# Substitutions in a minibinder against a TfoX/Sxy family protein

The binder covered a surface of strands and loops on a TfoX/Sxy family protein from Pseudomonadota, where exposed aromatic and aliphatic side chains were bordered by arginines.

Target sequence: MANSLAGEVAYTLRGLGDVEVRRFFAGSSLRLGGVQFAFVMKGVLYLRVNDLTRGKFEDAGCKPFSYAGGDRKMTVASYYEAPADVMEDPSMLRRWVRDAHRAAIQAKSAGRRGWQRRAKRT

Starting 64-residue minibinder: MKELFKILKEDKEFREQFYELAEAFAESNGLEYPEFEGIIFFNDPEHFKVFEVFVKEQYKLLQQ

Co-folded model of the target and the binder:
């Protein structure tokens, strides 16, 4: 059994189906049905959001994922920190993960970017 | 920049991870089509600079 945060979360979510943990940069990706709905970086779980769910994360005081290089920071508002009370309650976590998975599926459907990319290799 | 493209060409798993994050960034900023080879950061040269530093740092951490 994994001792990482990602492994613990995947174990909690085992009733949802085949939750897979994979490497995601120096952290971990969580996937359900081959679709990434979350990732862990620097000990923090980030859940995929959409326009319907972002507000509840913001109301909970959660921040979007961001990364920095040099003197600039970039924000990825498609992923937000999971609230601490959600992390402490397996039933809430499962519900929030279902929303995250739905958001991730919606993103793939709405903005599909096939590996063809319309740009040709040269 | 060429170092990032070399890593992306040679490491399939890293390339997929780059794509996931680049696509999520494009969605957050209303970008229509993030070409993994640079369309997202082509729309914002300073973003590419920041993203490249992040990716290189992550790649270095994986080498530990």
């Amino acid at each position: 059994m994994a001792n990482s945060l990602a492994g613990e979360v995947a174990y909690t979510l085992r009733g949802l189906g085949d939750v897979e943990v994979r490497r995601f940069f120096a952290g971990s990706s969580l996937r359900l049905g081959g679709v990434q709905f979350a990732f862990v970086m620097k000990g923090v779980l980030y859940l995929r959001v959409n326009d319907l769910t972002r507000g509840k994360f913001e109301d909970a005081g959660c921040k979007p994922f961001s990364y920095a290089g040099g003197d600039r920071k970039m924000t990825v508002a498609s992923y937000y920190e999971a609230p601490a009370d959600v992390m402490e309650d397996p039933s809430m976590l499962r519900r929030w993960v279902r929303d995250a998975h739905r958001a991730a599926i919606q993103a793939k459907s709405a903005g599909r970017r096939g590996w063809q990319r319309r740009a040709k290799r040269t | 920049m060429k170092e990032l493209f070399k890593i992306l060409k040679e490491d399939k798993e890293f390339r997929e991870q780059f794509y996931e994050l680049a696509e999520a960034f494009a969605e957050s900023n209303g970008l229509e089509y993030p070409e993994f080879e640079g369309i997202i950061f082509f729309n914002d040269p300073e973003h590419f600079k920041v993203f490249e530093v992040f990716v290189k740092e992550q790649y270095k951490l994986l080498q530990q």

Binder helices 2 and 3 lay across target Phe24, Phe25, Tyr67 and Met74. All structures and binding effects here, however plausible, were computed rather than measured. Each mutant was made from, and compared with, the best design so far, called the reference.

## Glu27Asp

Predicted affinity improved greatly with Glu27Asp. The shorter acid kept the salt bridge to target Arg48 but lost a hydrogen bond to target Ser78, while binder Glu23 also paired with that arginine. Shortening may have let both acids gather around the positive charge. This mutant became the reference.

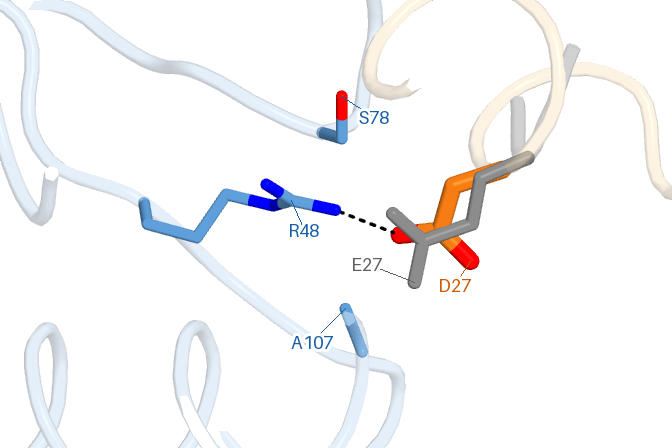
Glu27Asp, with the old side chain gray, the new one orange, and target Arg48, Ser78 and Ala107 blue. Dashes in these pictures mark polar contacts in a single prediction; the discussion ignores those that don't recur across predictions.

## Glu46Pro

With Glu46Pro, the binder was predicted to bind less tightly. Proline in helix 3 still touched target Arg72 but could not form glutamate's salt bridge, and binder His47 lost its hydrogen bond to target Tyr67. Lost charge or backbone strain could have been responsible.

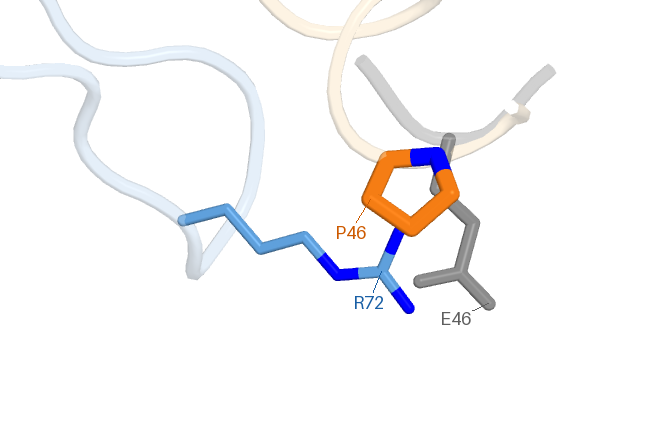
Glu46Pro beside target Arg72.

## Glu3Pro, Tyr19Asn and Val55Ala

The Glu3Pro, Tyr19Asn and Val55Ala mutant was predicted to associate far more readily and became the reference. None of these positions, in a loop, helix 2 and helix 3 respectively, gripped the target before or after. Binder Leu21 gained contact with target Phe24 and Val76, but the contacts did not clearly explain so large a gain.

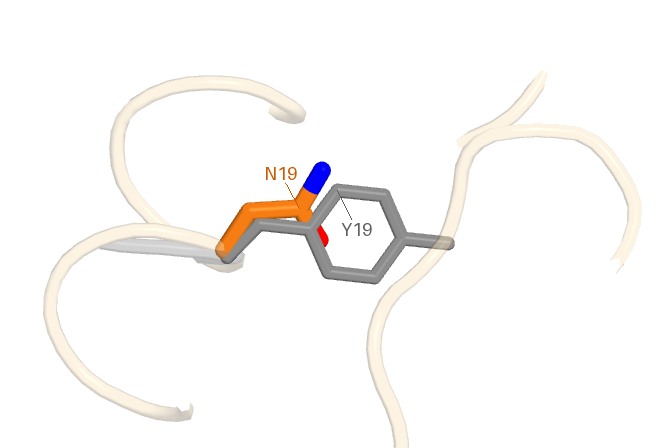
Tyr19Asn, with no target residue close enough to draw.

## Phe25Val, Phe54Ile and Leu62Phe

Phe25Val, Phe54Ile and Leu62Phe gave a far poorer predicted binder. Binder residue 25 exchanged target Met74 for Tyr67 and Val76, residue 54 lost target Phe25, and residue 62 lost target Arg23. Smaller, branched side chains at 25 and 54 may have covered the hydrophobic surface less well, though no substitution was isolated.

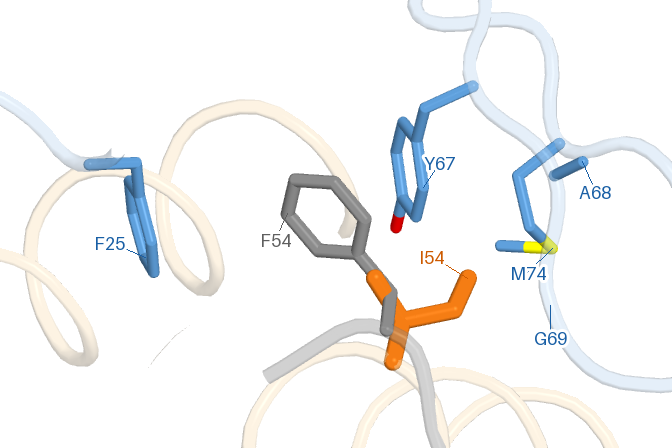
Phe54Ile among target Phe25, Tyr67, Ala68, Gly69 and Met74.

## Asp27Tyr

Computed affinity diminished with Asp27Tyr. The ring rested against target Ala107, and the salt bridge to target Arg48 disappeared. Nonpolar contact was apparently poor compensation for the charge pair.

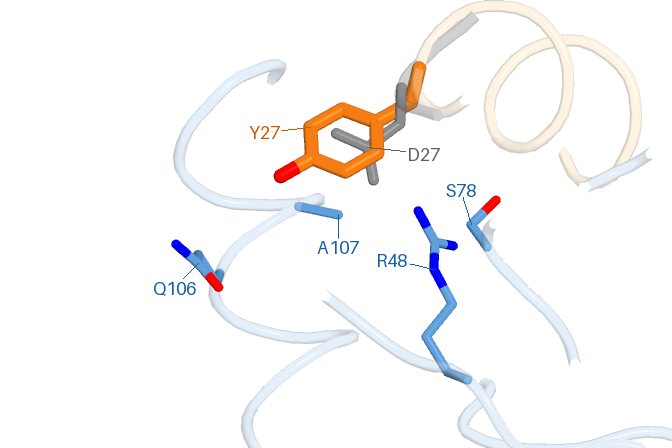
Asp27Tyr with target Arg48, Ser78, Gln106 and Ala107.

## Glu23Gln, Ser28Asn and Glu46Asp

With Glu23Gln, Ser28Asn and Glu46Asp, modelled binding was much weaker. Neutral Gln23 lost the salt bridge to target Arg48, and the shorter Asp46 lost the one to target Arg72. Binder Asn28 left target Ser78 and hydrogen-bonded to target Arg54. The broken charge pairs may together have outweighed that new bond.

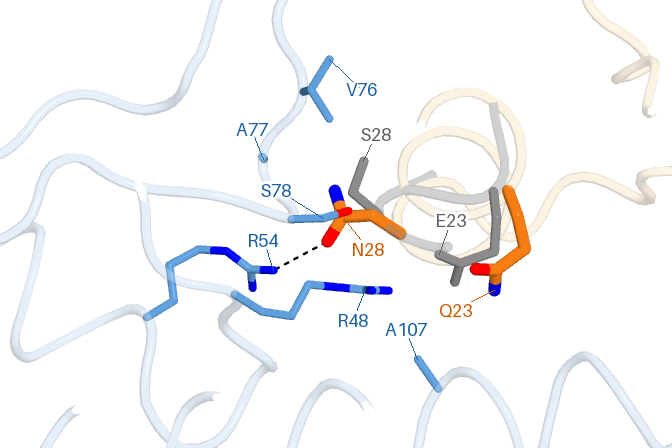
Ser28Asn and Glu23Gln near target Arg48, Arg54, Ala77 and Ser78.

## Glu20Ser

The Glu20Ser mutant was expected to associate about as readily as the reference. Glutamate in helix 2 had lain against target Phe24 and Gln36, whereas serine hydrogen-bonded to Gln36. The trade seemed even and was not kept.

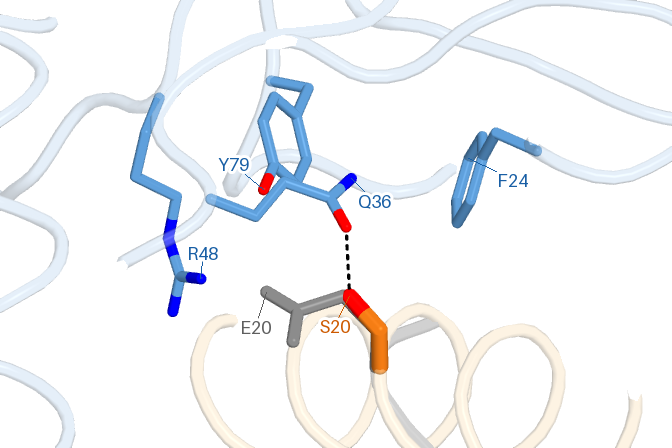
Glu20Ser with target Phe24, Gln36, Arg48 and Tyr79.

## Leu21Phe, Ala24Gly and His47Gln

Leu21Phe, Ala24Gly and His47Gln made a poorer binder in the prediction. Binder Phe21 reached target Phe39 and Met41 but gave up Tyr67 and Val76. Gly24 kept the backbone hydrogen bond to target Ser78 but lacked the methyl that had touched target Tyr79. Gln47 traded target Met74 for a hydrogen bond to the target Lys73 backbone. Altered packing or a looser helix may have contributed.

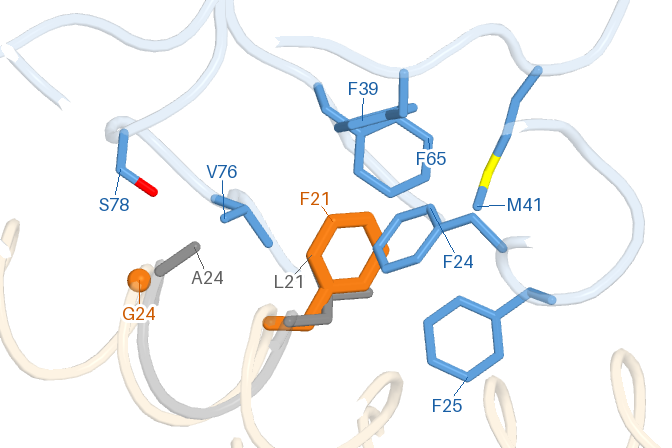
Leu21Phe and Ala24Gly near target Phe24, Phe25, Phe39, Met41 and Ser78.

## Gln17Met, Leu21Gln and Glu35His

Predicted affinity fell with Gln17Met, Leu21Gln and Glu35His. Methionine could not keep glutamine's hydrogen bond to the target Phe25 backbone. Polar Gln21 withdrew from target Phe65, Tyr67 and Val76, and binder loop residue 35 lost its salt bridge to target Arg112. These losses could not be weighed separately.

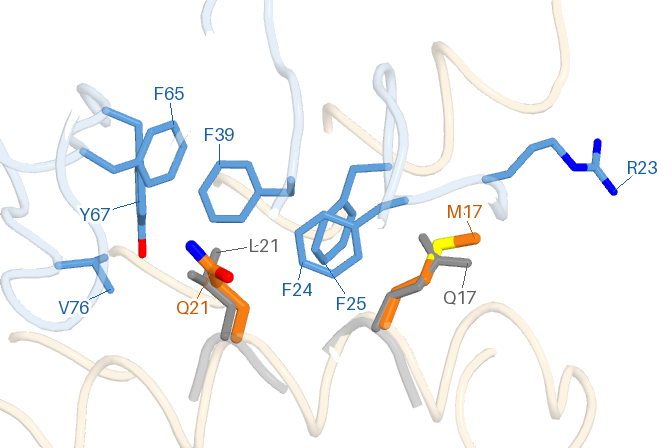
Leu21Gln and Gln17Met near target Phe24, Phe25, Phe65, Tyr67 and Val76.

## Phe18Arg and Leu21Asp

With Phe18Arg and Leu21Asp, the binder was predicted to bind far less tightly and could not be placed reliably. Binder Phe18 had only grazed target Phe25, but Leu21 had sat within the target's aromatic cluster. Burying a carboxylate there was probably costly, and the arginine may also have disturbed the fold.

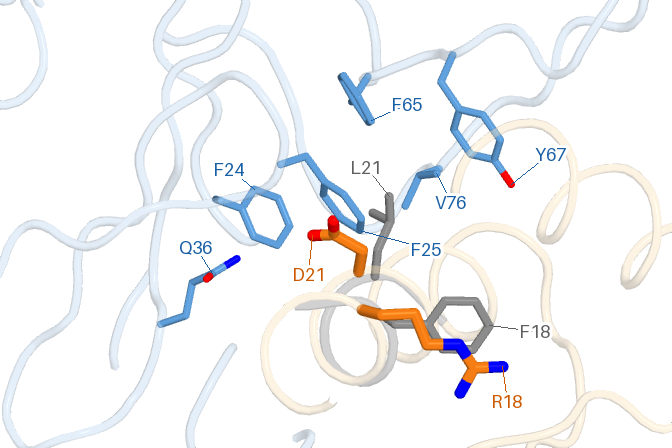
Leu21Asp and Phe18Arg laid onto the earlier pose, near target Phe24, Phe25, Phe65 and Tyr67.

## Phe51Leu and Leu62Ile

The Phe51Leu and Leu62Ile mutant was computed to associate more readily and became the reference. In helix 3, residue 51 moved from target Tyr67 to Met74, while residue 62 kept target Phe25 and left Arg23. Binder Phe54 gained target Met41, although Leu21 lost some packing. Helix 3 may have settled more snugly overall.

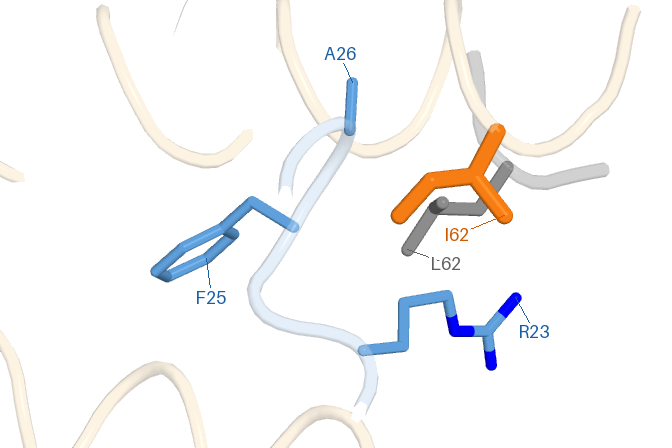
Leu62Ile beside target Arg23, Phe25 and Ala26.

## Asp27Glu, Phe48Met and Leu51Phe

Asp27Glu, Phe48Met and Leu51Phe left predicted binding on par with the reference and were not kept. Glu27 still paired with target Arg48, Phe51 touched target Met74, and binder residue 48 stayed off the interface. Aspartate's earlier advantage may therefore have depended on its surroundings.

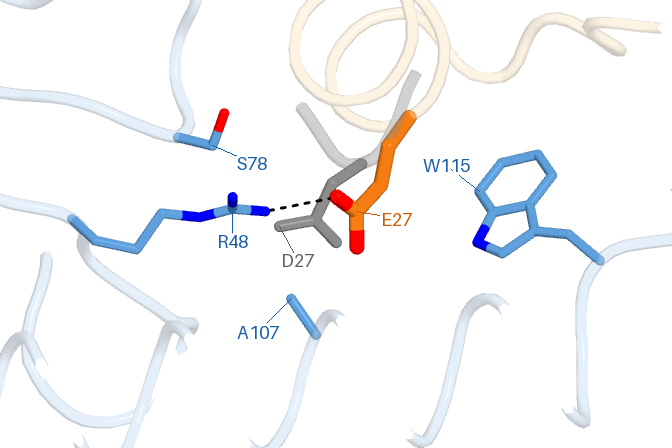
Asp27Glu with target Arg48, Ser78, Ala107 and Trp115.

## Gln17Met, Val50Leu and Glu57Pro

Modelled affinity dropped sharply with Gln17Met, Val50Leu and Glu57Pro. Met17 again lacked the hydrogen bond to target Phe25, Leu50 stayed on target Met74, and residue 57 lost target Tyr67. Proline may have distorted helix 3, compounding the missing bond.

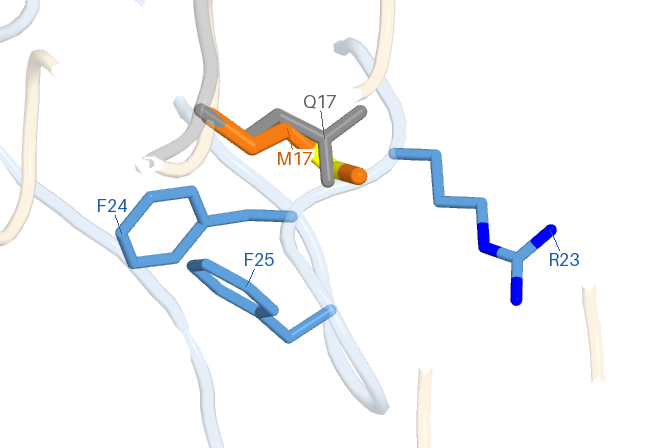
Gln17Met beside target Arg23, Phe24 and Phe25.

## Glu35Thr and Val50Met

With Glu35Thr and Val50Met, the binder was expected to bind about as tightly. Residue 35 left target Trp115, and Met50 only brushed target Met74, where valine had packed. Neither contact seemed essential, and the reference stood.

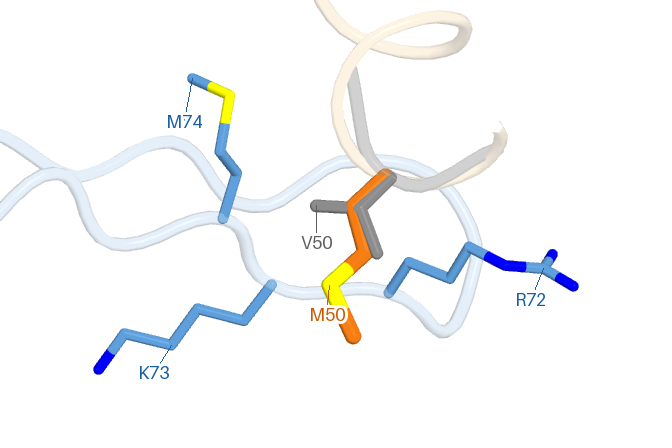
Val50Met near target Arg72, Lys73 and Met74.

## Phe25Ile and Asn29His

The Phe25Ile and Asn29His mutant was predicted to associate about as readily and was not adopted. In a shifted pose, Ile25 kept target Val76 and exchanged Met74 for Tyr67. His29 hydrogen-bonded to the backbone of target Thr75, which asparagine had scarcely reached. Gains and losses apparently balanced.

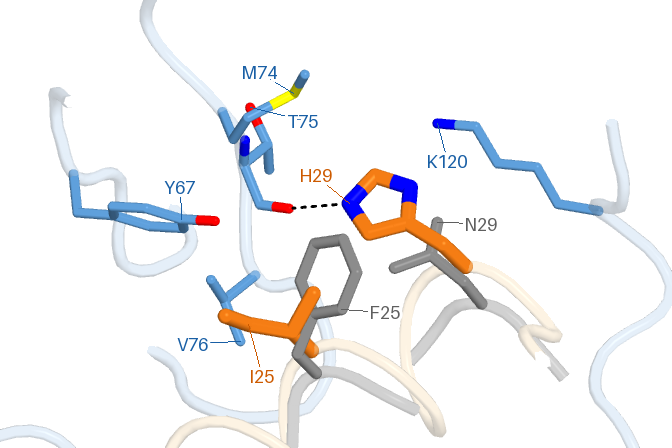
Phe25Ile and Asn29His with target Tyr67, Met74, Thr75 and Val76.

## Glu20Lys, Glu46Trp and Ala55Leu

Glu20Lys, Glu46Trp and Ala55Leu produced a far poorer predicted binder, with no dependable bound arrangement. Previously, Glu20 had touched target Phe24 and Gln36, Glu46 had paired with target Arg72, and Ala55 had skimmed target Phe25. Removing acids and adding lysine plausibly clashed with the arginine-lined site, though added bulk could also have mattered.

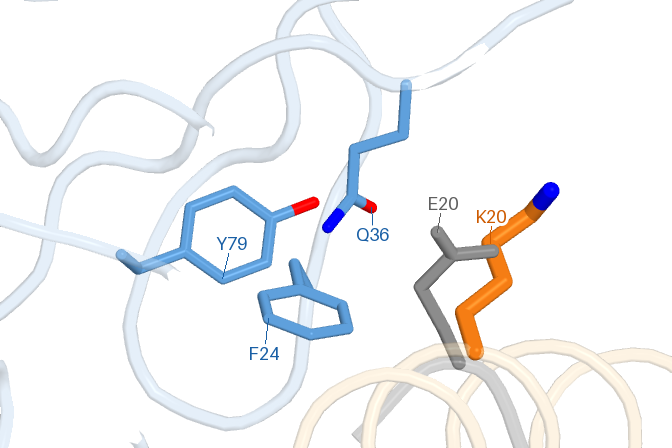
Glu20Lys near target Phe24, Gln36 and Tyr79.

## Asn43Arg, Leu51Val and Glu57Ala

Predicted affinity was roughly retained with Asn43Arg, Leu51Val and Glu57Ala, and the reference stood. The new loop arginine just reached target Thr122, while residues 51 and 57 lost target Met74 and Tyr67 respectively. Tolerance of Ala57 suggested that any harm from the earlier proline lay in the backbone.

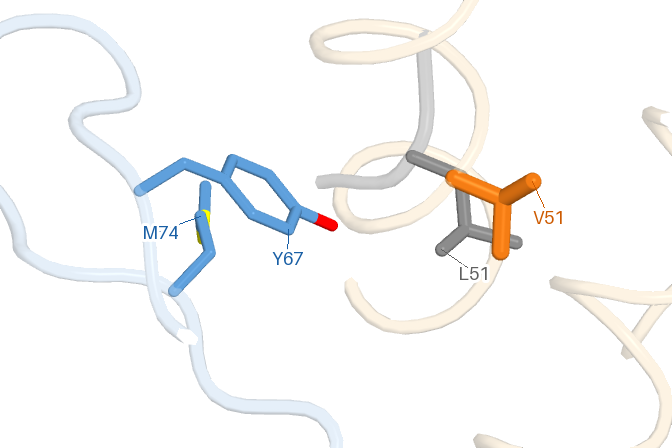
Leu51Val near target Tyr67 and Met74.

## Glu23Ser and Phe25Tyr

Glu23Ser and Phe25Tyr gave computed binding comparable to the reference and were not kept. Tyrosine preserved the ring's contacts with target Met74 and Val76. Serine lost the salt bridge to target Arg48, perhaps tolerably because binder Asp27 still supplied one.

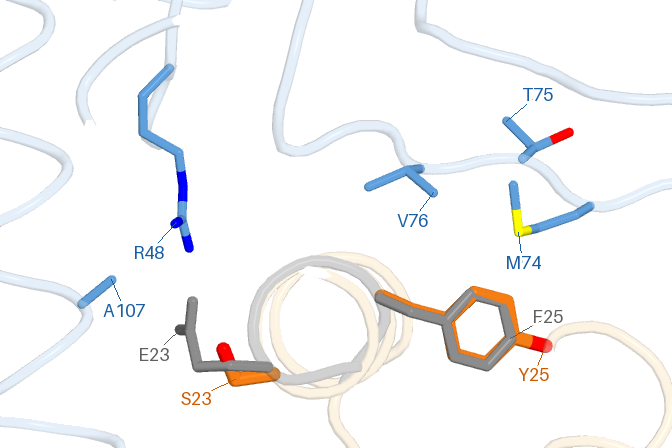
Phe25Tyr and Glu23Ser with target Arg48, Met74 and Val76.

## The resulting design

The best design, predicted to bind far better than the start, carried Glu3Pro, Tyr19Asn, Glu27Asp, Phe51Leu, Val55Ala and Leu62Ile.

Final sequence: MKPLFKILKEDKEFREQFNELAEAFADSNGLEYPEFEGIIFFNDPEHFKVLEVFAKEQYKLIQQ

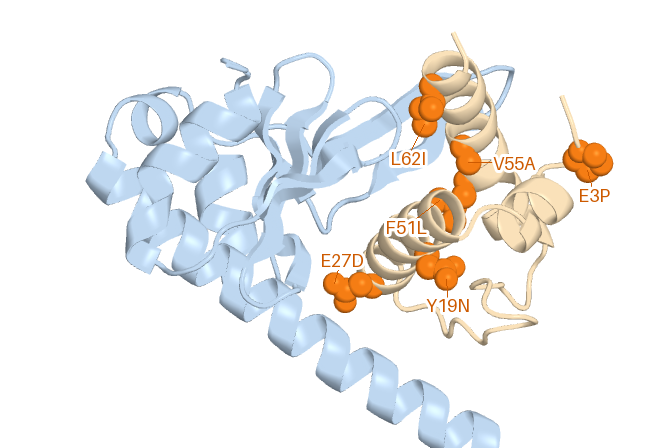
The final complex, with the target pale blue, the binder pale orange and the changed side chains as orange spheres.

## What the target wants

The predictions favored a hydrophobic center, with binder Leu21 and Phe54 covering target Phe25, Met74 and their neighbors, although these positions were only changed alongside others. Binder position 25 accepted phenylalanine, tyrosine or isoleucine against target Val76, and Leu51 and Ile62 helped as a pair.

At the rim, they favored an acid at binder position 27 for target Arg48 and glutamate at 46 for target Arg72. Binder Gln17, Ser28 and Gln58 supplied hydrogen bonds to the target backbone. Serine at 20 or 23 and alanine at 57 were tolerated, and a large gain came from combined substitutions outside the main contacts.

The predictions argued against polar or charged residues at binder position 21, losing the acids at 27 or 46, giving up the Gln17 hydrogen bond, and proline in helix 3. Of these warnings, only those from Asp27Tyr and Glu46Pro rested on single substitutions.